# Nanobody Recognition of an HTH Domain Protein from Hyphomicrobiales

The target is a DNA binding HTH domain-containing protein from Hyphomicrobiales; the binder is a nanobody, and each chain is numbered sequentially from its first residue.

Target sequence: MTEPQPDQAALDQLVGLPIAEVERDLILATLRETGGNRTHAAAILGVAIRTLRNKIGAYAAEGHDVPEPPSSFVA

Starting nanobody: QVQLVESGGGVVQTGDSLMLSCTVSGHTFSTSAMGWFRQTPRKQREFVAAINSSGGRTIYGNSVKGRFTVSRDNAKNMVYLRMNSLKPEDTAVYFCAVHHLSAVLFVGESAVRYWGQGTQVTVSS

Backbone model:
Amino acid sequence: MTEPQPDQAALDQLVGLPIAEVERDLILATLRETGGNRTHAAAILGVAIRTLRNKIGAYAAEGHDVPEPPSSFVA
Amino acid sequence: QVQLVESGGGVVQTGDSLMLSCTVSGHTFSTSAMGWFRQTPRKQREFVAAINSSGGRTIYGNSVKGRFTVSRDNAKNMVYLRMNSLKPEDTAVYFCAVHHLSAVLFVGESAVRYWGQGTQVTVSS
Repeated sequence: MTEPQPDQAALDQLVGLPIAEVERDLILATLRETGGNRTHAAAILGVAIRTLRNKIGAYAAEGHDVPEPPSSFVA
Repeated sequence: QVQLVESGGGVVQTGDSLMLSCTVSGHTFSTSAMGWFRQTPRKQREFVAAINSSGGRTIYGNSVKGRFTVSRDNAKNMVYLRMNSLKPEDTAVYFCAVHHLSAVLFVGESAVRYWGQGTQVTVSS
């Protein structure tokens, strides 16, 4: 079964992490959920698209796994 | 491109200890969380353990908590799984995994970006 770990453990897991690391992981996770759609991810996160793109660029330069922009969708 | 190579598997007795190693090449290891999964003949992979990119945070599956320890050496691009008090139920193919994220740890297979080939651990009664 793929039951999630304890629900409240998600917030507890964040306590003590540098805010920049949490921000990066949240941005990248949100970007994955949108299939790499930067415009959609920016809307979800409540940030300007230019700000998001600048952050994503920095994450890529640091070697993080940045989802690629969407390609043609074929089911 | 990215290659994960597990080693240290084998046949051991109930109650024994064993240490698995995983070497990661072709990737910036220090920016990724790492994990271990295992697969029994029942075909589903089971979450075993995960460790964040710095090594400061770990999580474990309920069936292994208190017995297994995950650790990493970022200078050597290696992640380890120390398995103590082994039981026949621990018999499985153990897979090393590179996660998509660095700091926040998830237990699902969707967290995994790259999988290793697996190493067999067999625990005799």

The structures and the binding outcomes described here are all computed predictions; none was measured in an assay.

## The CDR3 tip

The first candidate carries the mutation L105H. In the starting nanobody, L105 sits in CDR3 and meets the target through its backbone, which hydrogen-bonds to Q13. Under L105H, binding to the target is predicted to be worse, and the starting design remains the running best. The model does not settle on a placement for H105, so its contacts cannot be read. Since the leucine's contact runs through the backbone, the ring may act by disturbing the loop.

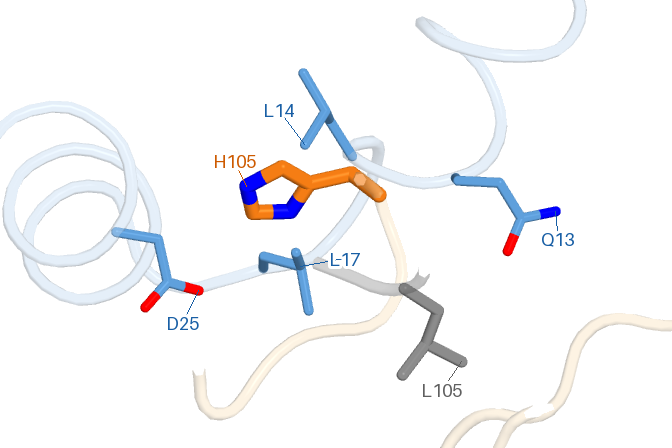
Close-up of L105H, with the old side chain in gray, the new one in orange and target residues Q13, L14, L17 and D25 in blue. Only one of the repeated predictions is pictured each time, with dashes for its possible hydrogen bonds; the text goes by what most predictions agree on, which may be fewer bonds.

At the same position, the next candidate tests L105Y, again replacing a leucine whose backbone bonds to Q13 of the target. Against the running best, L105Y likely loses on binding, by prediction, and is not carried forward. Y105 also lacks a reliable modelled position. A large aromatic ring may be hard to place here without shifting the backbone.

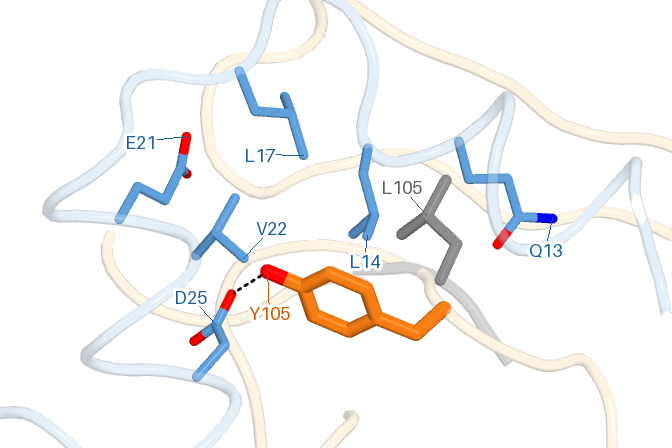
Close-up of L105Y near target residues Q13, L14, L17, E21, V22 and D25.

The mutation S102F turns to a neighbouring CDR3 residue. S102 is small and polar, and its side chain hydrogen-bonds to H64 of the target. Consider S102F, which is predicted to worsen binding; the running best is unchanged. No trustworthy contacts emerge for F102. Phenylalanine cannot make the serine's hydrogen bond and is much bulkier, and either difference could contribute.

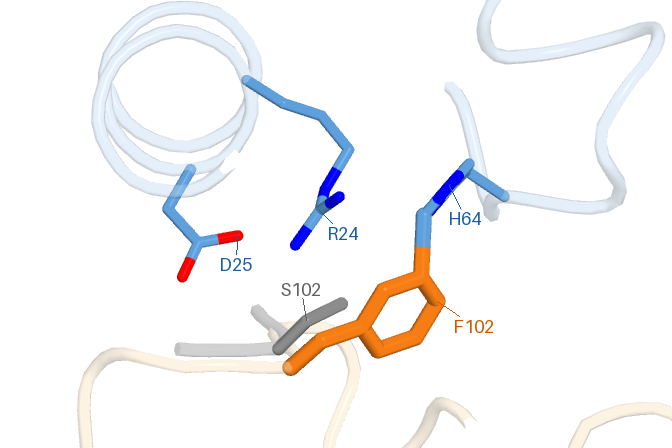
Close-up of S102F near target residues R24, D25 and H64.

One residue further on, A103W replaces a small alanine whose backbone hydrogen-bonds to D25 of the target. Modelling suggests that, upon A103W, the binder loses affinity for the target, so alanine stays. The position of W103 is left uncertain. The large indole may simply be too big for the space beside this backbone contact.

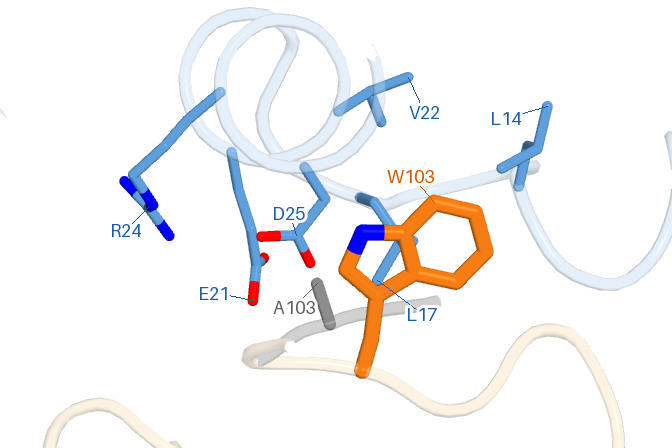
Close-up of A103W near target residues L14, L17, E21, V22, R24 and D25.

## CDR2 and the CDR3 leucine

In CDR2, the candidate R57L removes a long, positively charged side chain. R57 hydrogen-bonds to the target's backbone at Q13 and V15 and lies against L17. It is through R57L that the binder is modified, and its predicted affinity for the target holds steady; the running best keeps its arginine. L57 now rests against Q13, while the binder's S102 gains a backbone hydrogen bond to D25. That new bond may offset the lost ones.

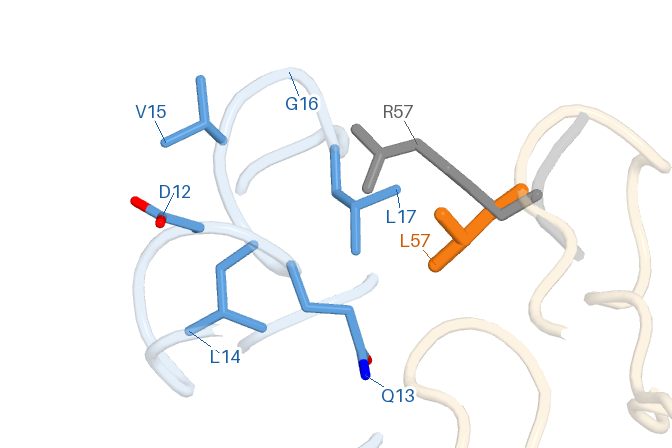
Close-up of R57L near target residues D12, Q13, L14, V15, G16 and L17.

L101I exchanges one hydrophobic CDR3 side chain for another of equal size but different branching. L101 nestles against D25 and A29 of the target. Under L101I, binding to the target is predicted to be worse, and L101 is retained. I101 has no dependable modelled contacts. With size and polarity nearly unchanged, the difference in shape is the likeliest cause.

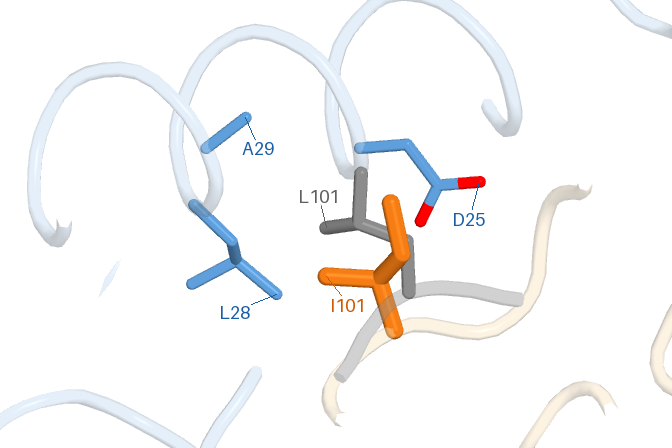
Close-up of L101I near target residues D25, L28 and A29.

A second candidate at position 57, R57Y, puts an aromatic ring where R57 reaches the backbone of Q13 and V15 and touches L17. Against the running best, R57Y likely loses on binding, according to the model, and is set aside. Y57 cannot be placed with confidence. Leucine also gives up the arginine's charge, yet without a predicted cost, so the ring itself may be the larger problem.

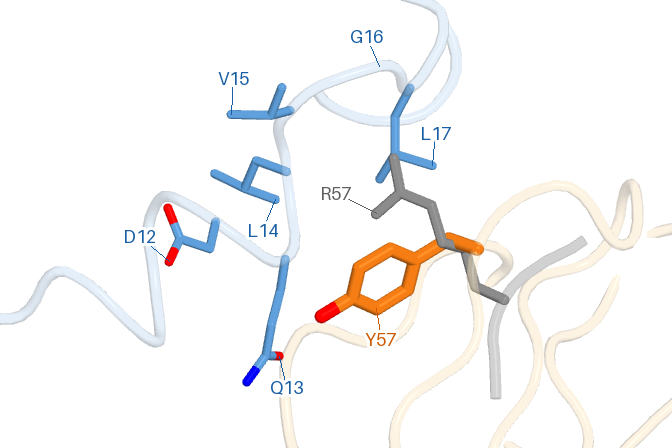
Close-up of R57Y near target residues D12, Q13, L14, V15, G16 and L17.

## CDR1 and the edge of CDR2

T31V alters CDR1, where the T31 side chain hydrogen-bonds to the backbone of the target's G63 and also lies against H64. Consider T31V, which is predicted to improve binding; it becomes the running best, and V31 is carried forward. Valine keeps the contact with H64 but gives up the bond to G63. Its more hydrophobic side chain may suit the H64 contact well enough to outweigh that loss.

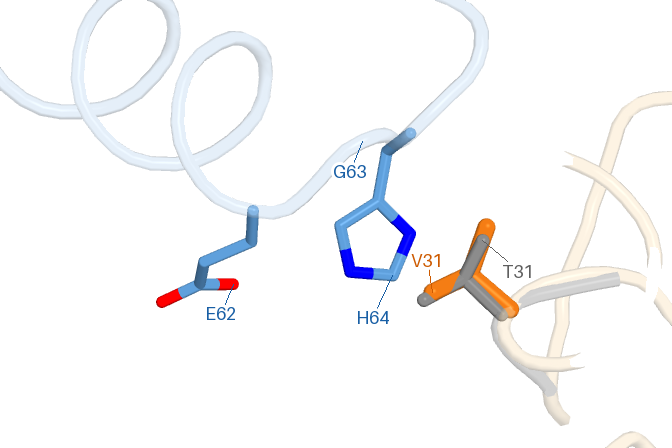
Close-up of T31V near target residues E62, G63 and H64.

I59V trims a CDR2 side chain that has no lasting contact with the target. Modelling suggests that, upon I59V, the binder retains its affinity for the target, and the running best keeps I59. V59 makes no lasting contact either, though the binder's H100 now shows a hydrogen bond to R32. A small change between hydrophobic residues away from the target would be expected to matter little.

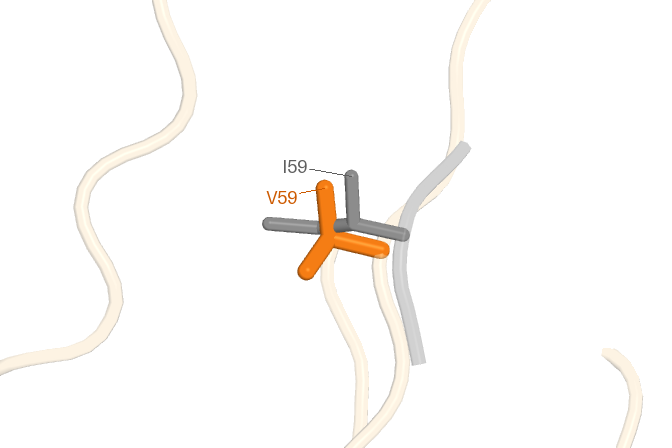
Close-up of I59V, with no target residue close enough to be drawn.

## CDR3 from L101 to V107

S102P returns to the serine, which in the running best bonds to D25 of the target through its backbone and to H64 through its side chain. It is through S102P that the binder is modified, and its predicted affinity for the target falls sharply. S102 stays. The contacts of P102 are unresolved. Proline restricts the backbone, which may be costly at a residue whose backbone is itself in contact.

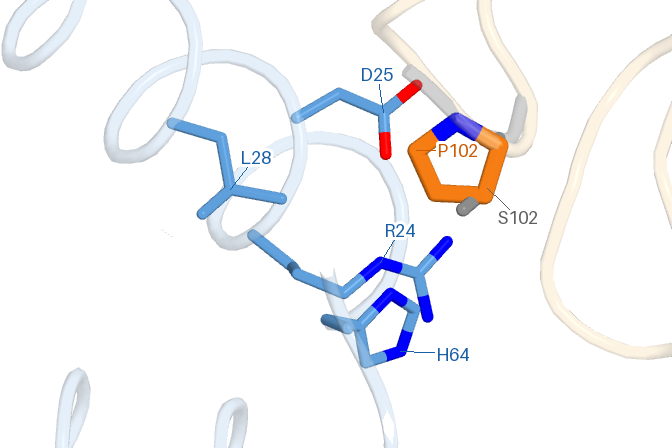
Close-up of S102P near target residues R24, D25, L28 and H64.

The next candidate combines L101A, L105F and V107F. L101 packs against D25, L28 and A29 of the target, L105 bonds to Q13 through its backbone, and V107 has no lasting contact. Under these three mutations together, binding to the target is predicted to be far worse, and none is kept. All three new residues lack a reliable placement. Alanine offers much less hydrophobic surface than leucine, but the combination hides how much each mutation contributes.

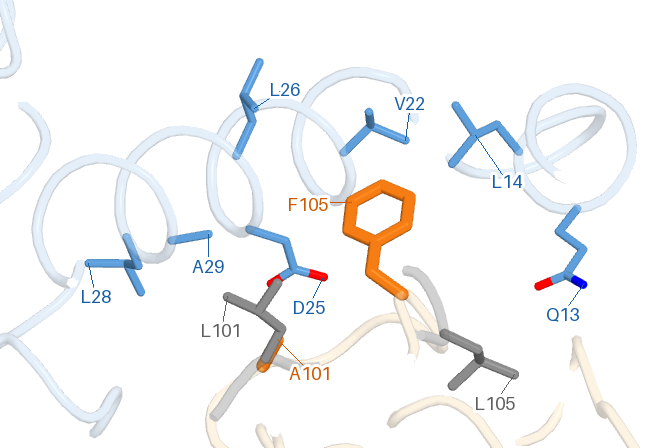
Close-up of L101A and L105F near target residues Q13, L14, V22, D25, L26, L28 and A29.

## The start of CDR1

H27M replaces a CDR1 histidine that has no lasting contact with the target. Against the running best, H27M likely wins on binding, by prediction, and M27 is carried forward alongside V31. The methionine does not touch the target steadily either, so the contacts leave this gain unexplained.

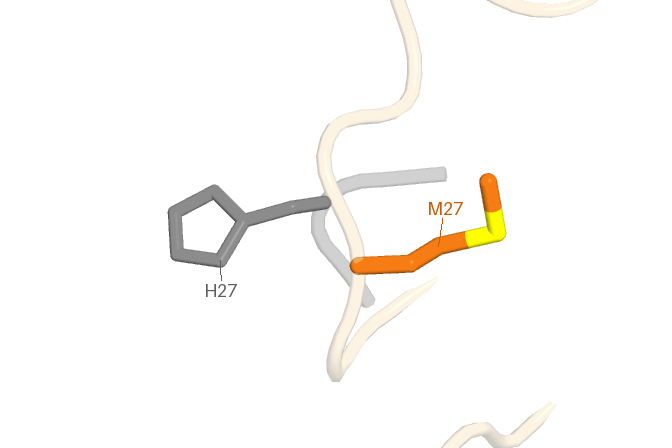
Close-up of H27M, with no target residue close enough to be drawn.

## The centre of CDR3

L105H is now tried again, in a binder that carries V31 and M27. L105 still makes its backbone hydrogen bond to the target's Q13. Consider L105H in this setting, where it is predicted to worsen binding severely; leucine remains. H105 again has no settled position, and disturbance of the loop by the ring remains a plausible reason.

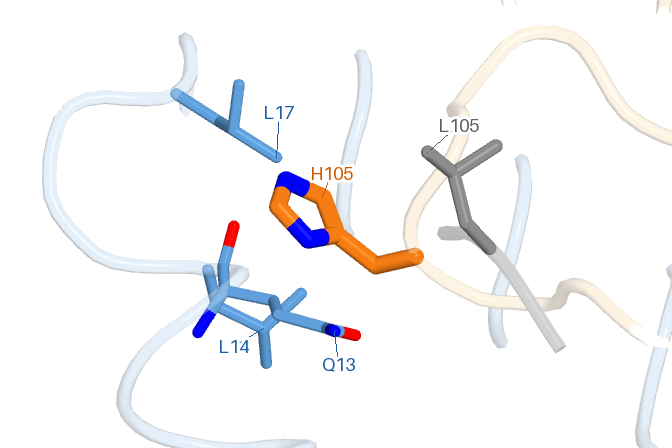
Close-up of L105H near target residues Q13, L14 and L17.

A103I enlarges the alanine whose backbone bonds to D25 of the target. Modelling suggests that, upon A103I, the binder retains its affinity for the target, and the running best keeps A103. I103 preserves the backbone bond and packs against L17, E21, V22 and D25, while the whole binder shifts. I59 then meets Q13 and L105 meets L14, but S102 loses its bond to H64 and V104 its contacts with D25. These gains and losses may roughly cancel.

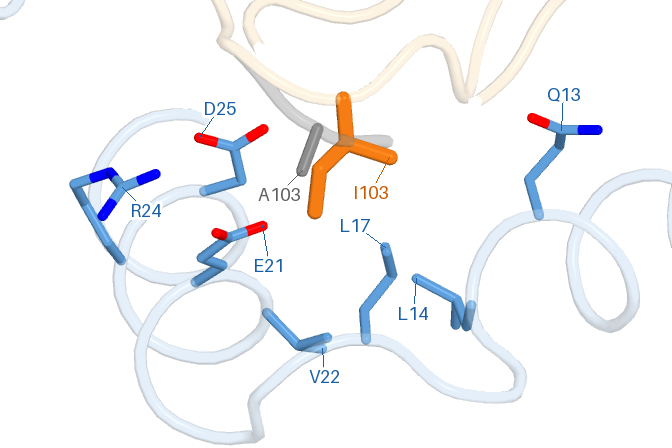
Close-up of A103I near target residues Q13, L14, L17, E21, V22, R24 and D25.

## Combinations across the loops

One candidate joins T28S, R57Y and S110Y. T28 only grazes E62 and G63 of the target, R57 bonds to the backbone of Q13 and V15 and packs on L17, and S110 makes no lasting contact. It is through these three mutations that the binder is modified, and its predicted affinity for the target falls steeply, so none is kept. S28 grazes G63 alone, Y57 packs only on Q13, and Y110 stays clear of the target. S102 exchanges its bond to H64 for bonds to R24 and D25. The lost arginine contacts may contribute, but the effects cannot be separated.

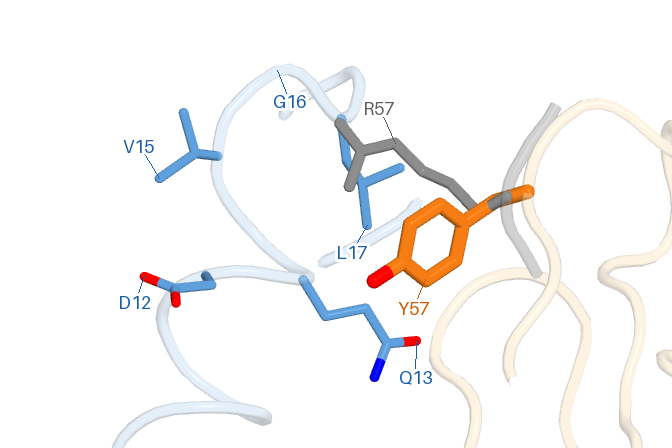
Close-up of R57Y near target residues D12, Q13, V15, G16 and L17.

Another joins A103L, V107T and R113S, all in CDR3. A103 bonds to D25 through its backbone, V107 has no lasting contact, and R113 forms a salt bridge with D65 of the target. Under this combination, binding to the target is predicted to be far worse, and the running best is unchanged. None of the new residues is placed reliably. Serine carries no charge and cannot replace the salt bridge, a likely but unisolated part of the loss.

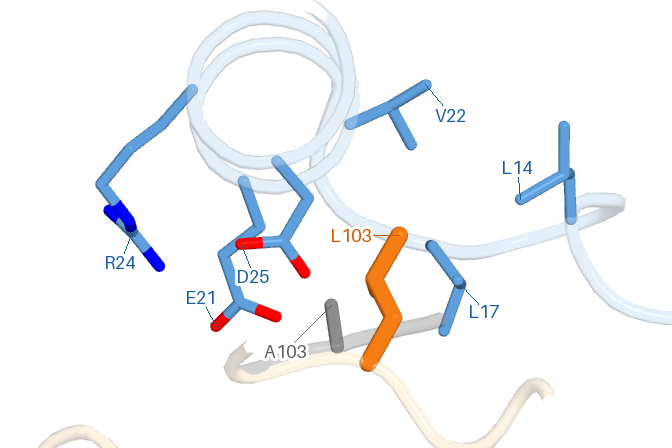
Close-up of A103L near target residues L14, L17, E21, V22, R24 and D25.

The candidate with R57K, T58P and A103I spans CDR2 and CDR3. Beforehand, R57 bonds to the backbone of Q13 and V15 and packs on L17, T58 has no lasting contact, and A103 bonds to D25 through its backbone. Against the running best, the three mutations together likely win on binding, by prediction, and all are carried forward. The binder shifts. The K57 side chain bonds to the backbone of D12 and V15, its own backbone bonds to Q13, and it packs on Q13 and L17. P58 comes just within reach of Q8. I103 keeps its bond to D25 and packs on L14, L17, E21, V22 and D25. I59 now packs on Q13 and L105 on L14; V104 moves its backbone bond from D25 to Q13, and S102 loses H64. The added hydrophobic contact may help, but A103I alone gave no predicted gain, so the credit cannot be assigned.

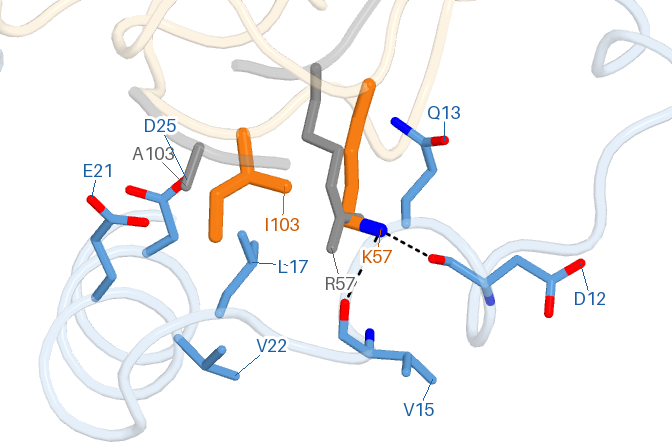
Close-up of A103I and R57K near target residues D12, Q13, V15, L17, E21, V22 and D25.

L105H is then tested in this shifted binder, where L105 packs on L14 of the target. Consider L105H here, which is predicted to leave binding unchanged; L105 is retained. H105 hydrogen-bonds to D25 and packs against it, while K57 loses its bond to D12. The new polar contact may compensate for the lost hydrophobic one.

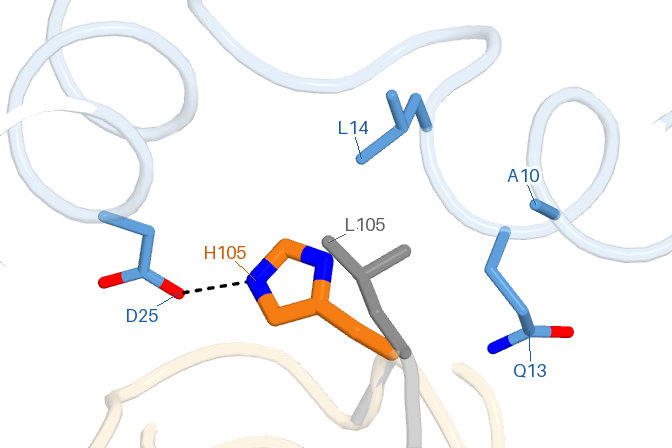
Close-up of L105H near target residues A10, Q13, L14 and D25.

## The resulting complex

The overall best design carries H27M, T31V, R57K, T58P and A103I. It is predicted to bind far better than the starting nanobody, although its modelled interface is only moderately certain.

Final nanobody: QVQLVESGGGVVQTGDSLMLSCTVSGMTFSVSAMGWFRQTPRKQREFVAAINSSGGKPIYGNSVKGRFTVSRDNAKNMVYLRMNSLKPEDTAVYFCAVHHLSIVLFVGESAVRYWGQGTQVTVSS

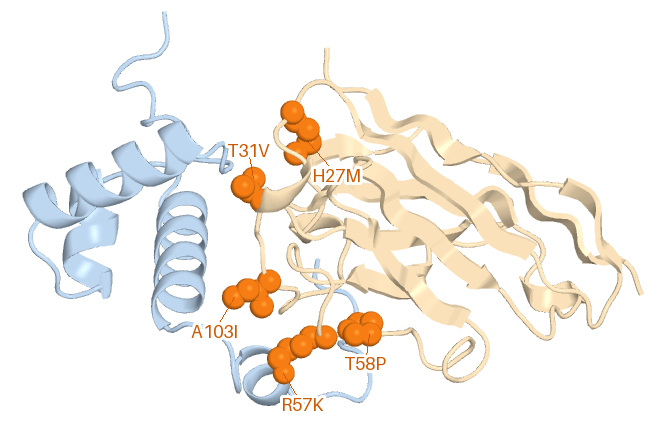
The whole final complex, with the target in pale blue, the binder in pale orange and the side chains that differ from the start as orange spheres.

## What this target wants from a binder

The predictions favor a CDR3 that sets hydrophobic side chains against the target's L14, L17, V22 and L28 while keeping backbone bonds to Q13 and D25. L101 is best left as leucine: isoleucine is predicted to be worse, and alanine appears only in a failing combination. Position 103 accepts isoleucine but not tryptophan; leucine was never tested alone. Position 102 favors a small serine over phenylalanine or proline, though its side-chain bond to H64 seems dispensable in the final arrangement. At 105, leucine is the safer choice. Tyrosine is predicted to hurt, and histidine is tolerated only after the binder shifts.

In CDR2, position 57 suits a long, positively charged side chain that reaches the target's backbone around D12 to V15. Leucine can stand in for arginine, but tyrosine is best avoided. Lysine belongs to the best design, though its own share of the gain is unknown. In CDR1, valine at 31 is favored against H64, and methionine at 27 helps for reasons the contacts do not show.

Charge matters at the rim, where R113 pairs with D65 and, in the final model, the framework residue K65 pairs with D7. Keeping R113 is prudent, although its loss was tested only alongside other mutations.